Researcher: The target is outer membrane protein X from Vibrio: MKSKVLTAAVLFALSASSFADEKEAPRKPVVSIGIVQSSIEVGDYDFPDDAYGFNSKYRTEVNNSYGIISSVSYSGLSKTYFGQRINLSQFLITVGPTFRASDRISFYGLIGLGMGYIDTGRGDDNENSLALGAGAQFDITDEVVFDISYEKASYSGGIDVGTWSLGLGYRF

The starting minibinder is: DEDYSEDEREIARLIARLFRAIRDDGGPNEEFLELLAELIEALAAFSKRKSSKNFRDLMLEVVKLVQ

Predicted complex (target, then binder):
Amino acid sequence: MKSKVLTAAVLFALSASSFADEKEAPRKPVVSIGIVQSSIEVGDYDFPDDAYGFNSKYRTEVNNSYGIISSVSYSGLSKTYFGQRINLSQFLITVGPTFRASDRISFYGLIGLGMGYIDTGRGDDNENSLALGAGAQFDITDEVVFDISYEKASYSGGIDVGTWSLGLGYRF
Amino acid sequence: DEDYSEDEREIARLIARLFRAIRDDGGPNEEFLELLAELIEALAAFSKRKSSKNFRDLMLEVVKLVQ
Repeated sequence: MKSKVLTAAVLFALSASSFADEKEAPRKPVVSIGIVQSSIEVGDYDFPDDAYGFNSKYRTEVNNSYGIISSVSYSGLSKTYFGQRINLSQFLITVGPTFRASDRISFYGLIGLGMGYIDTGRGDDNENSLALGAGAQFDITDEVVFDISYEKASYSGGIDVGTWSLGLGYRF
Repeated sequence: DEDYSEDEREIARLIARLFRAIRDDGGPNEEFLELLAELIEALAAFSKRKSSKNFRDLMLEVVKLVQ
């Protein structure tokens, strides 16, 4: 159910932001938007085409060392082969801790769910998977942040989708 | 499914406990690692509830078409 998933993502982000009311004044949160590229492996076979899409992340810092980040990504691939249109897509929802290594560099881990979708024109289906990832943010200025991450979703039957994300964020 | 909603609430509670552990202790510690392990298990169980032979079979058909 799309609305329930979106609601859960919003609640996770709001829950993370509520931790920012401690007396110490940590850095303000970051919102980022990015592009993604997903590569699909089925067993030993690498799909020749990649899926593309968008990502958004929301980060709050609870002190000078640690924080929380939430991530939502969508990627899709549409291709016609022998007259048959194939649609593959994935939605990723992940959250995790962030660790600030310096004034400019932070790392984070991500865990959550991948939701894969396939439509061959003759049939469709979807499946959820465990998703794991990691990434880094680099504070270019006090407000501008570069974001990069990799997430892997593993579906049943040896189906693995790896997703790179590159983004720009703003600290407000 | 009603079980689906209950699993979502359990995952949310684990995430909330995980984040509170970071806030209260100022960073990851033994409790954080225990909660992380519980969250991983809950997410893995949640993902297995929606596992479909039809999804795999459709994907294998696509592999044959793309090859």

Modeller: Nothing here is measured in a lab; the structures and the effect of each change are computed predictions.

Researcher: Would the binder mutant L18→W/F32→Q/L60→R be a stronger or weaker candidate? The starting design has no reliable pose to show what these residues touch.

Modeller: Weaker, it seems, so the start remains our template. The mutant has no reliable pose either, leaving no contacts to explain the drop.

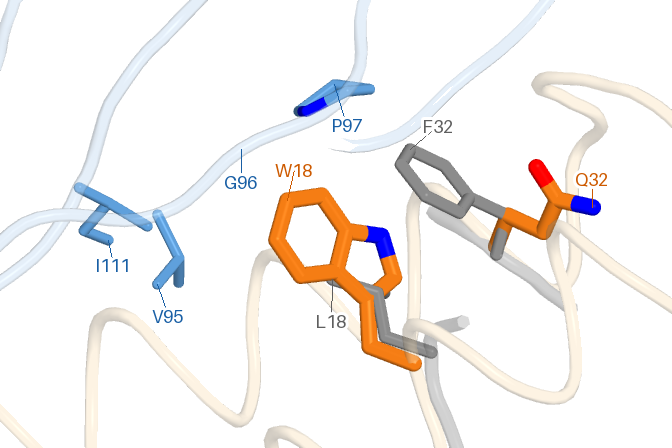
F32→Q and L18→W near target V95, P97 and I111, with old side chains gray, new ones orange and target residues blue. Only one of the repeated predictions is pictured each time, with dashes for its possible hydrogen bonds; a bond that most other predictions lack is treated as absent in the text.

Researcher: Suppose someone swaps in F19→Y/S47→T/F55→W, one per helix, again with no known contacts. Is that an upgrade?

Modeller: Yes, a predicted upgrade, and the new template. A pose emerges, with Y19 against target I68 and T47 against target N128 and S129. W55 lies across target G116 to I118, D125 to E127, Y155 and I159, and hydrogen-bonds to the backbone of target S156. Its broad ring and NH donor plausibly anchor the binder, though it isn't tested alone.

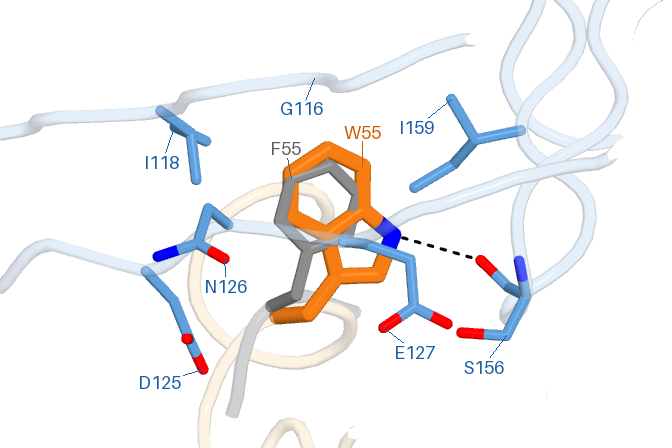
F55→W among target G116, I118, D125, N126, E127, S156 and I159.

Researcher: What is your verdict on F32→Q/L36→F/A42→S? In helix 2, F32 rests on target P97, L36 meets target I111, and A42 has no lasting contact.

Modeller: A major hindrance, by prediction. The pose becomes uncertain. Polar glutamine may be a poor substitute for a ring against proline, but the other substitutions could contribute.

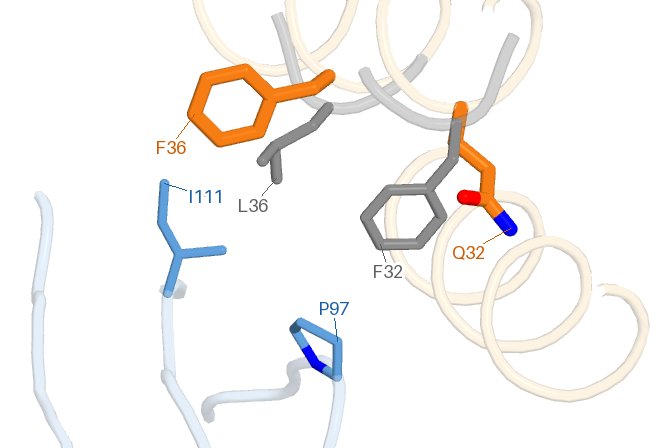
L36→F and F32→Q, laid onto the template's pose, by target P97 and I111.

Researcher: Which binds more tightly in the prediction, I40→A/M59→L/Q67→N or the template? I40 touches target I111, M59 touches target V42, I118 and I159, and Q67 touches target Y45.

Modeller: The template, by far. The mutant has no dependable pose. All three side chains get shorter, so they may fall short of their partners.

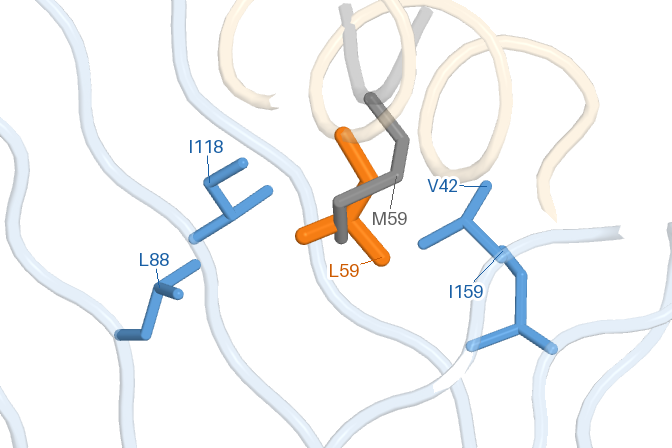
M59→L beside target V42, L88, I118 and I159.

Researcher: Would V62→A/V63→A/L65→I be stronger or weaker? In helix 3, V62 meets target F47 and I86, V63 meets target V42 and Y45, and L65 meets target Q84 and I86.

Modeller: Stronger, it seems, and it becomes the template. Both alanines keep those partners, and A63 adds target F47. I65 trades target Q84 for Y81. Smaller side chains may let the helix settle closer to this aromatic patch.

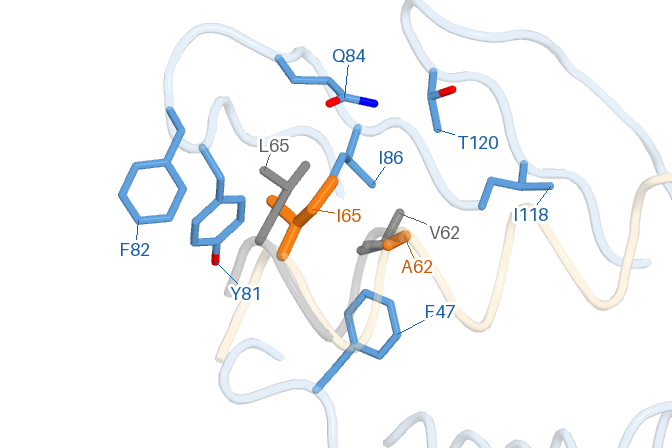
L65→I and V62→A near target F47, Y81, Q84 and I86.

Researcher: Would N29→S/L36→F/K64→R be an upgrade? Loop residue N29 has no regular partner, L36 grazes target I111, and K64 lies on target Y45.

Modeller: No, more of a wash in the prediction, so the template stays. F36 sits more fully on target I111, while R64 loses steady contact. Gains and losses may cancel.

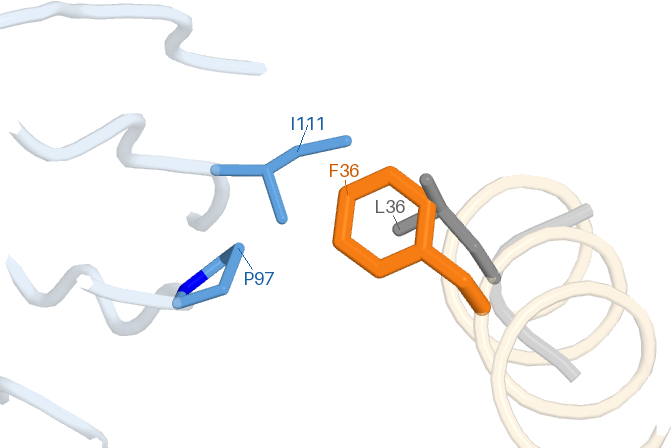
L36→F beside target P97 and I111.

Researcher: Does E8→I/E38→F/V66→A help or hinder? E8 touches target A8, E38 has no lasting contact, and V66 lies against target F47, P48 and Y81.

Modeller: A predicted help, and all three carry forward. I8 adds target L11, a nonpolar partner that should suit it better than glutamate. A66 keeps the same neighbours with less bulk, while F38 stays off the target. No single substitution can be credited.

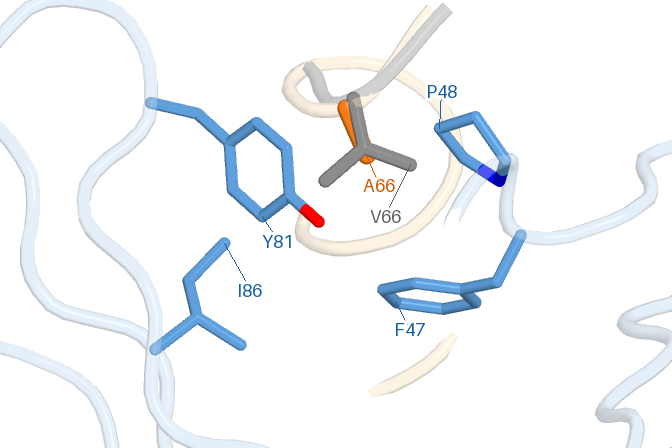
V66→A against target F47, P48, Y81 and I86.

Researcher: Compare P28→L/L58→K/Q67→N with the template: which should bind more tightly? P28 touches target Y66, and L58 touches target I118 and R122 to D124. Q67 lies on target Y45 and bonds to the D46 backbone.

Modeller: The template, by a wide predicted margin. L28 adds target F99 and N67 keeps its contacts, but K58 loses target R122. Binder S52 and K53 also lose their hydrogen bonds to target D125 to E127, though S52 finds a new one to D125. A positive charge near target I118 and R122 may unsettle that loop.

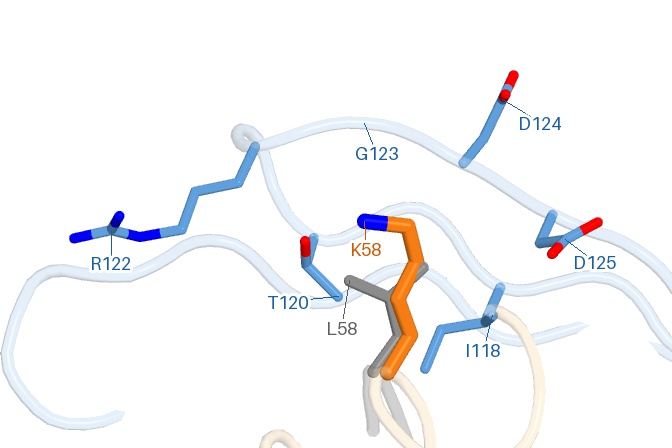
L58→K among target I118, T120 and R122 to D125.

Researcher: Would R23→S/K50→G/K53→R be stronger or weaker? R23 forms a salt bridge with target D21, K50 rests on target N126, and K53's backbone bonds to target D125.

Modeller: Weaker, it seems. S23 only brushes target V62, G50 loses contact, and R53 hardly reaches target D125. Giving up these polar attachments probably costs grip.

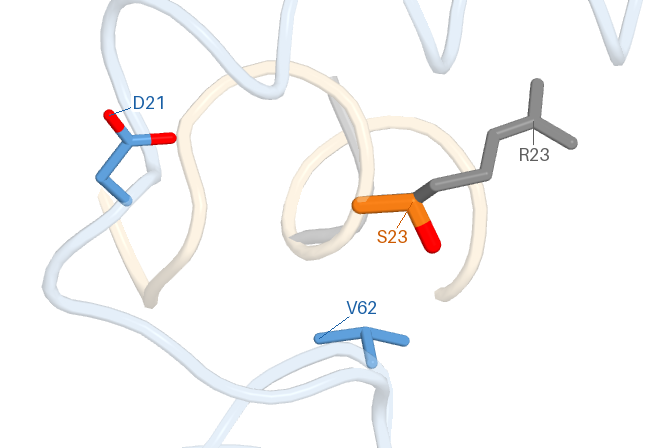
R23→S near target D21 and V62.

Researcher: Suppose we swap in M59→L/A63→L. M59 touches target V42, L88, I118 and I159, and A63 touches target V42, Y45 and F47. An upgrade?

Modeller: No, a predicted downgrade. L59 loses target V42 and L88. L63 keeps its partners, but binder L60 and K64 leave target Y45. Branched leucine may lack methionine's reach at 59 and prop the helix away at 63.

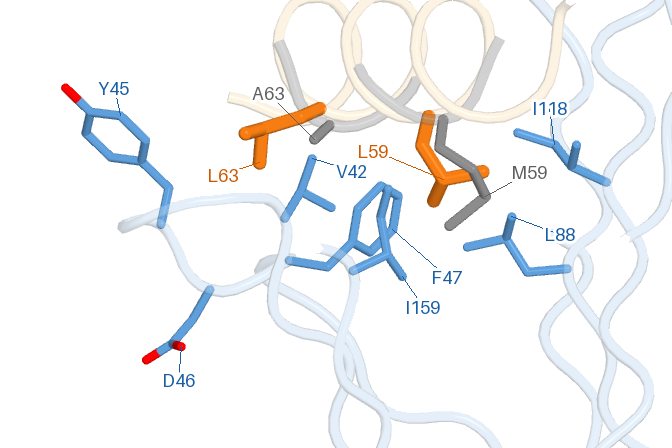
M59→L and A63→L near target V42, Y45, F47, L88, I118 and I159.

Researcher: Your verdict on I15→L/F46→V/A66→V? I15 meets target F12 and V95, F46 meets target L113, and A66 meets target F47, P48 and Y81.

Modeller: A severe predicted hindrance, with no trustworthy pose. Earlier templates hold a pose with V66, so I suspect the lost ring at 46 or the altered branching at 15.

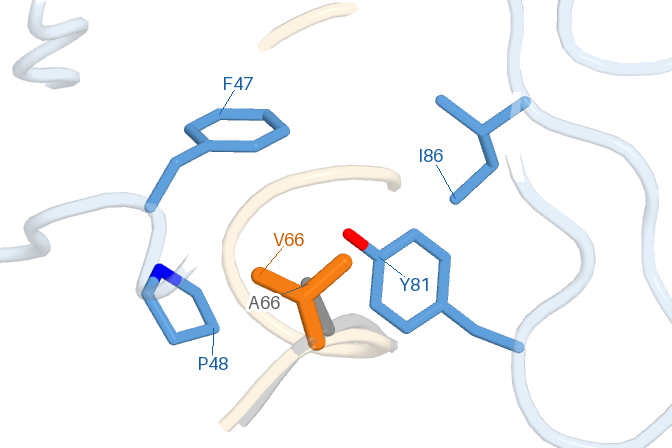
A66→V beside target F47, P48, Y81 and I86.

Researcher: Which should bind more tightly, G27→H/M59→H/E61→D or the template? G27 skims target Y66, M59 fills its nonpolar pocket, and E61 both lies against target R122 and pairs with its charge.

Modeller: The template, as predicted. H27 leans on target Y66, but H59 loses target L88, and D61 keeps only the salt bridge. Polar histidine probably suits that greasy pocket poorly.

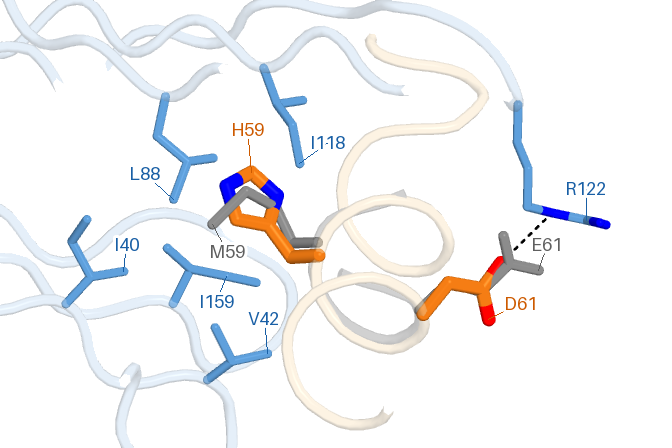
M59→H and E61→D near target V42, L88, I118, R122 and I159.

Researcher: Would I8→V/A16→F/L39→V be stronger or weaker? I8 touches target A8 and L11, A16 touches target F19, and L39 grazes target I111.

Modeller: Much weaker, it seems. None of the new residues holds a contact, and binder D1 and Y19 lose polar links to target K4 and F19. Shortening at 8 and bulk at 16 may separate helix 1 from the target's N-terminal stretch.

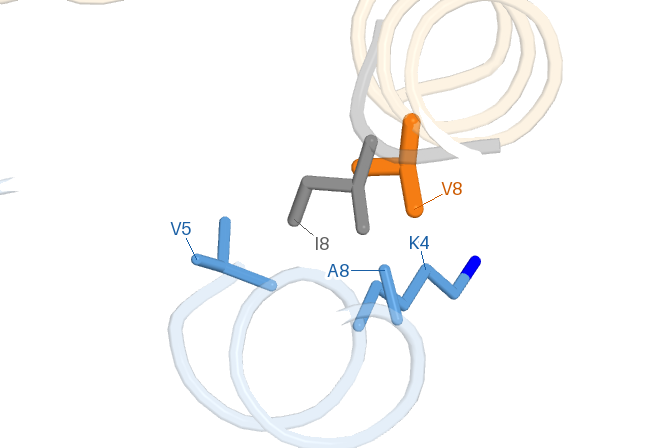
I8→V, with the old binder laid onto the new pose, near target K4, V5 and A8.

Researcher: Is F46→L/T47→S/K64→D an upgrade? F46 sits on target L113, T47 on target N128 and S129, and K64 on target Y45.

Modeller: No, a steep predicted downgrade. L46 and S47 keep their partners, though smaller side chains may cover them less well. D64 leaves target Y45, probably because aspartate lacks a long chain to lay on the ring.

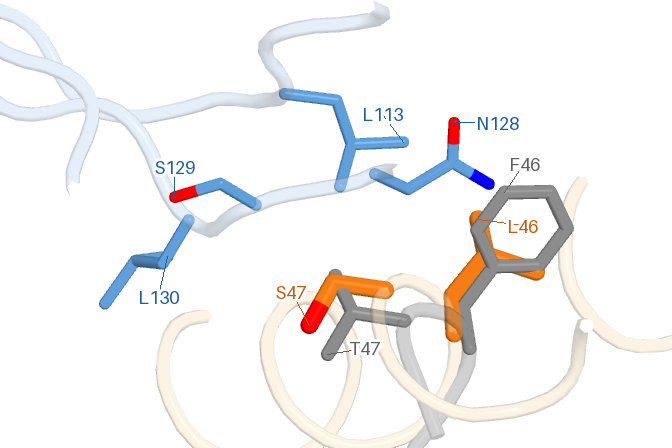
T47→S and F46→L by target L113, N128, S129 and L130.

Researcher: Does N29→S/K64→R help or hinder? N29 still has no regular partner, and K64 lies on target Y45.

Modeller: A predicted help, giving a new template. S29 stays free and R64 holds target Y45, while binder I22 and R23 gain target I68 and V62. Arginine's flat end may suit the ring. The same pair is neutral alongside L36→F on an earlier template, so context seems to matter.

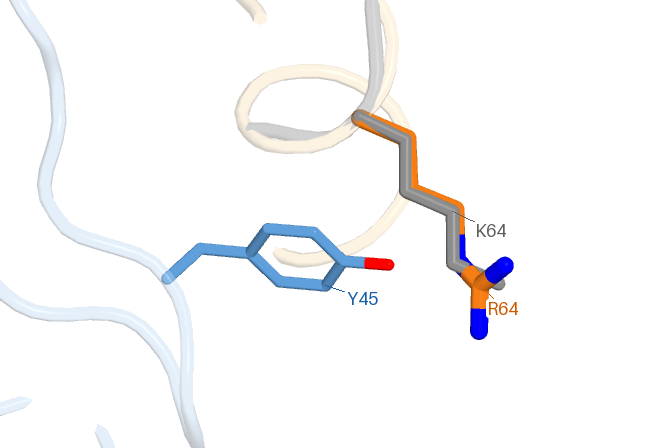
K64→R beside target Y45.

Researcher: Which should bind more tightly, Y19→L/R56→H or the template? Y19 touches target F19, T60 and I68, and R56 touches target G157.

Modeller: The prediction favors the template. H56 gains a bond to the backbone of target G157, but L19 trades target F19 and T60 for A16. The lost aromatic surface may outweigh the new bond.

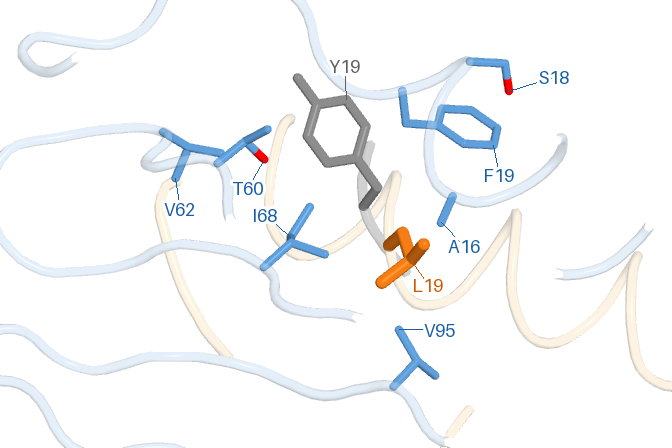
Y19→L among target A16, F19, T60 and I68.

Researcher: Would G26→P/R56→L/M59→W be stronger or weaker? G26's backbone bonds to target N63, R56 touches target G157, and M59 sits in its pocket.

Modeller: Far weaker, it seems. P26, lacking a backbone NH, loses that bond and touches target V62. L56 keeps its contact and W59 adds target I40, but binder F32 and I40 leave target P97 and I111. A rigid loop or an overfilled pocket could shift helix 2.

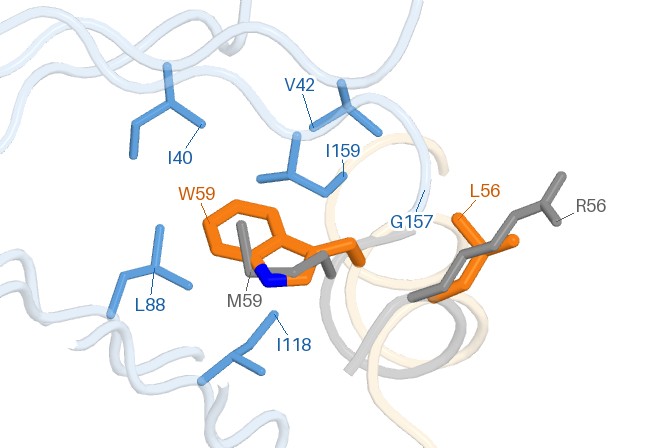
M59→W and R56→L near target I40, V42, L88, I118, G157 and I159.

Researcher: Which design comes out best, and what does this target want?

Modeller: The N29→S/K64→R template, predicted to bind far better than the start, with a confident interface: DEDYSEDIREIARLIARLYRAIRDDGGPSEEFLELLAFLIEALAAFTKRKSSKNWRDLMLEAARIAQ

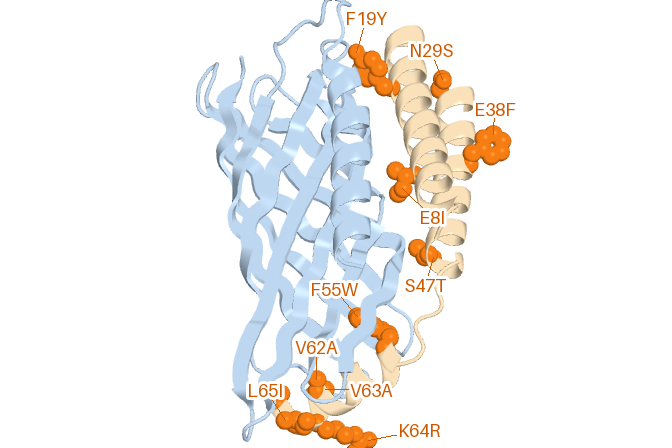
The final complex, with target pale blue, binder pale orange and side chains that differ from the start as orange spheres.

Modeller: The predictions favor broad nonpolar coverage of the target's strands, edged with polar bonds. Binder helix 3 carries much of it: large W55 spanning target G116 to I159's patch, nonpolar L58 on target I118, and flexible M59 between target V42, L88, I118 and I159. Alanines at 62, 63 and 66 suit the surface around target F47, with I65 on target Y81 and long R64 on target Y45.

Elsewhere, they favor rings at binder 19, 32 and 46, against target I68, P97 and L113, with I40 on target I111 and T47 by target N128. Polar support comes from binder K50 to N54 along target D125 to E127, E61 with target R122, and G26 with target N63.

They disfavor mutants that replace M59, enlarge 63, shrink the rings, or put lysine at 58, aspartate at 64 or proline at 26. Since the substitutions come in groups, each of these preferences is an inference.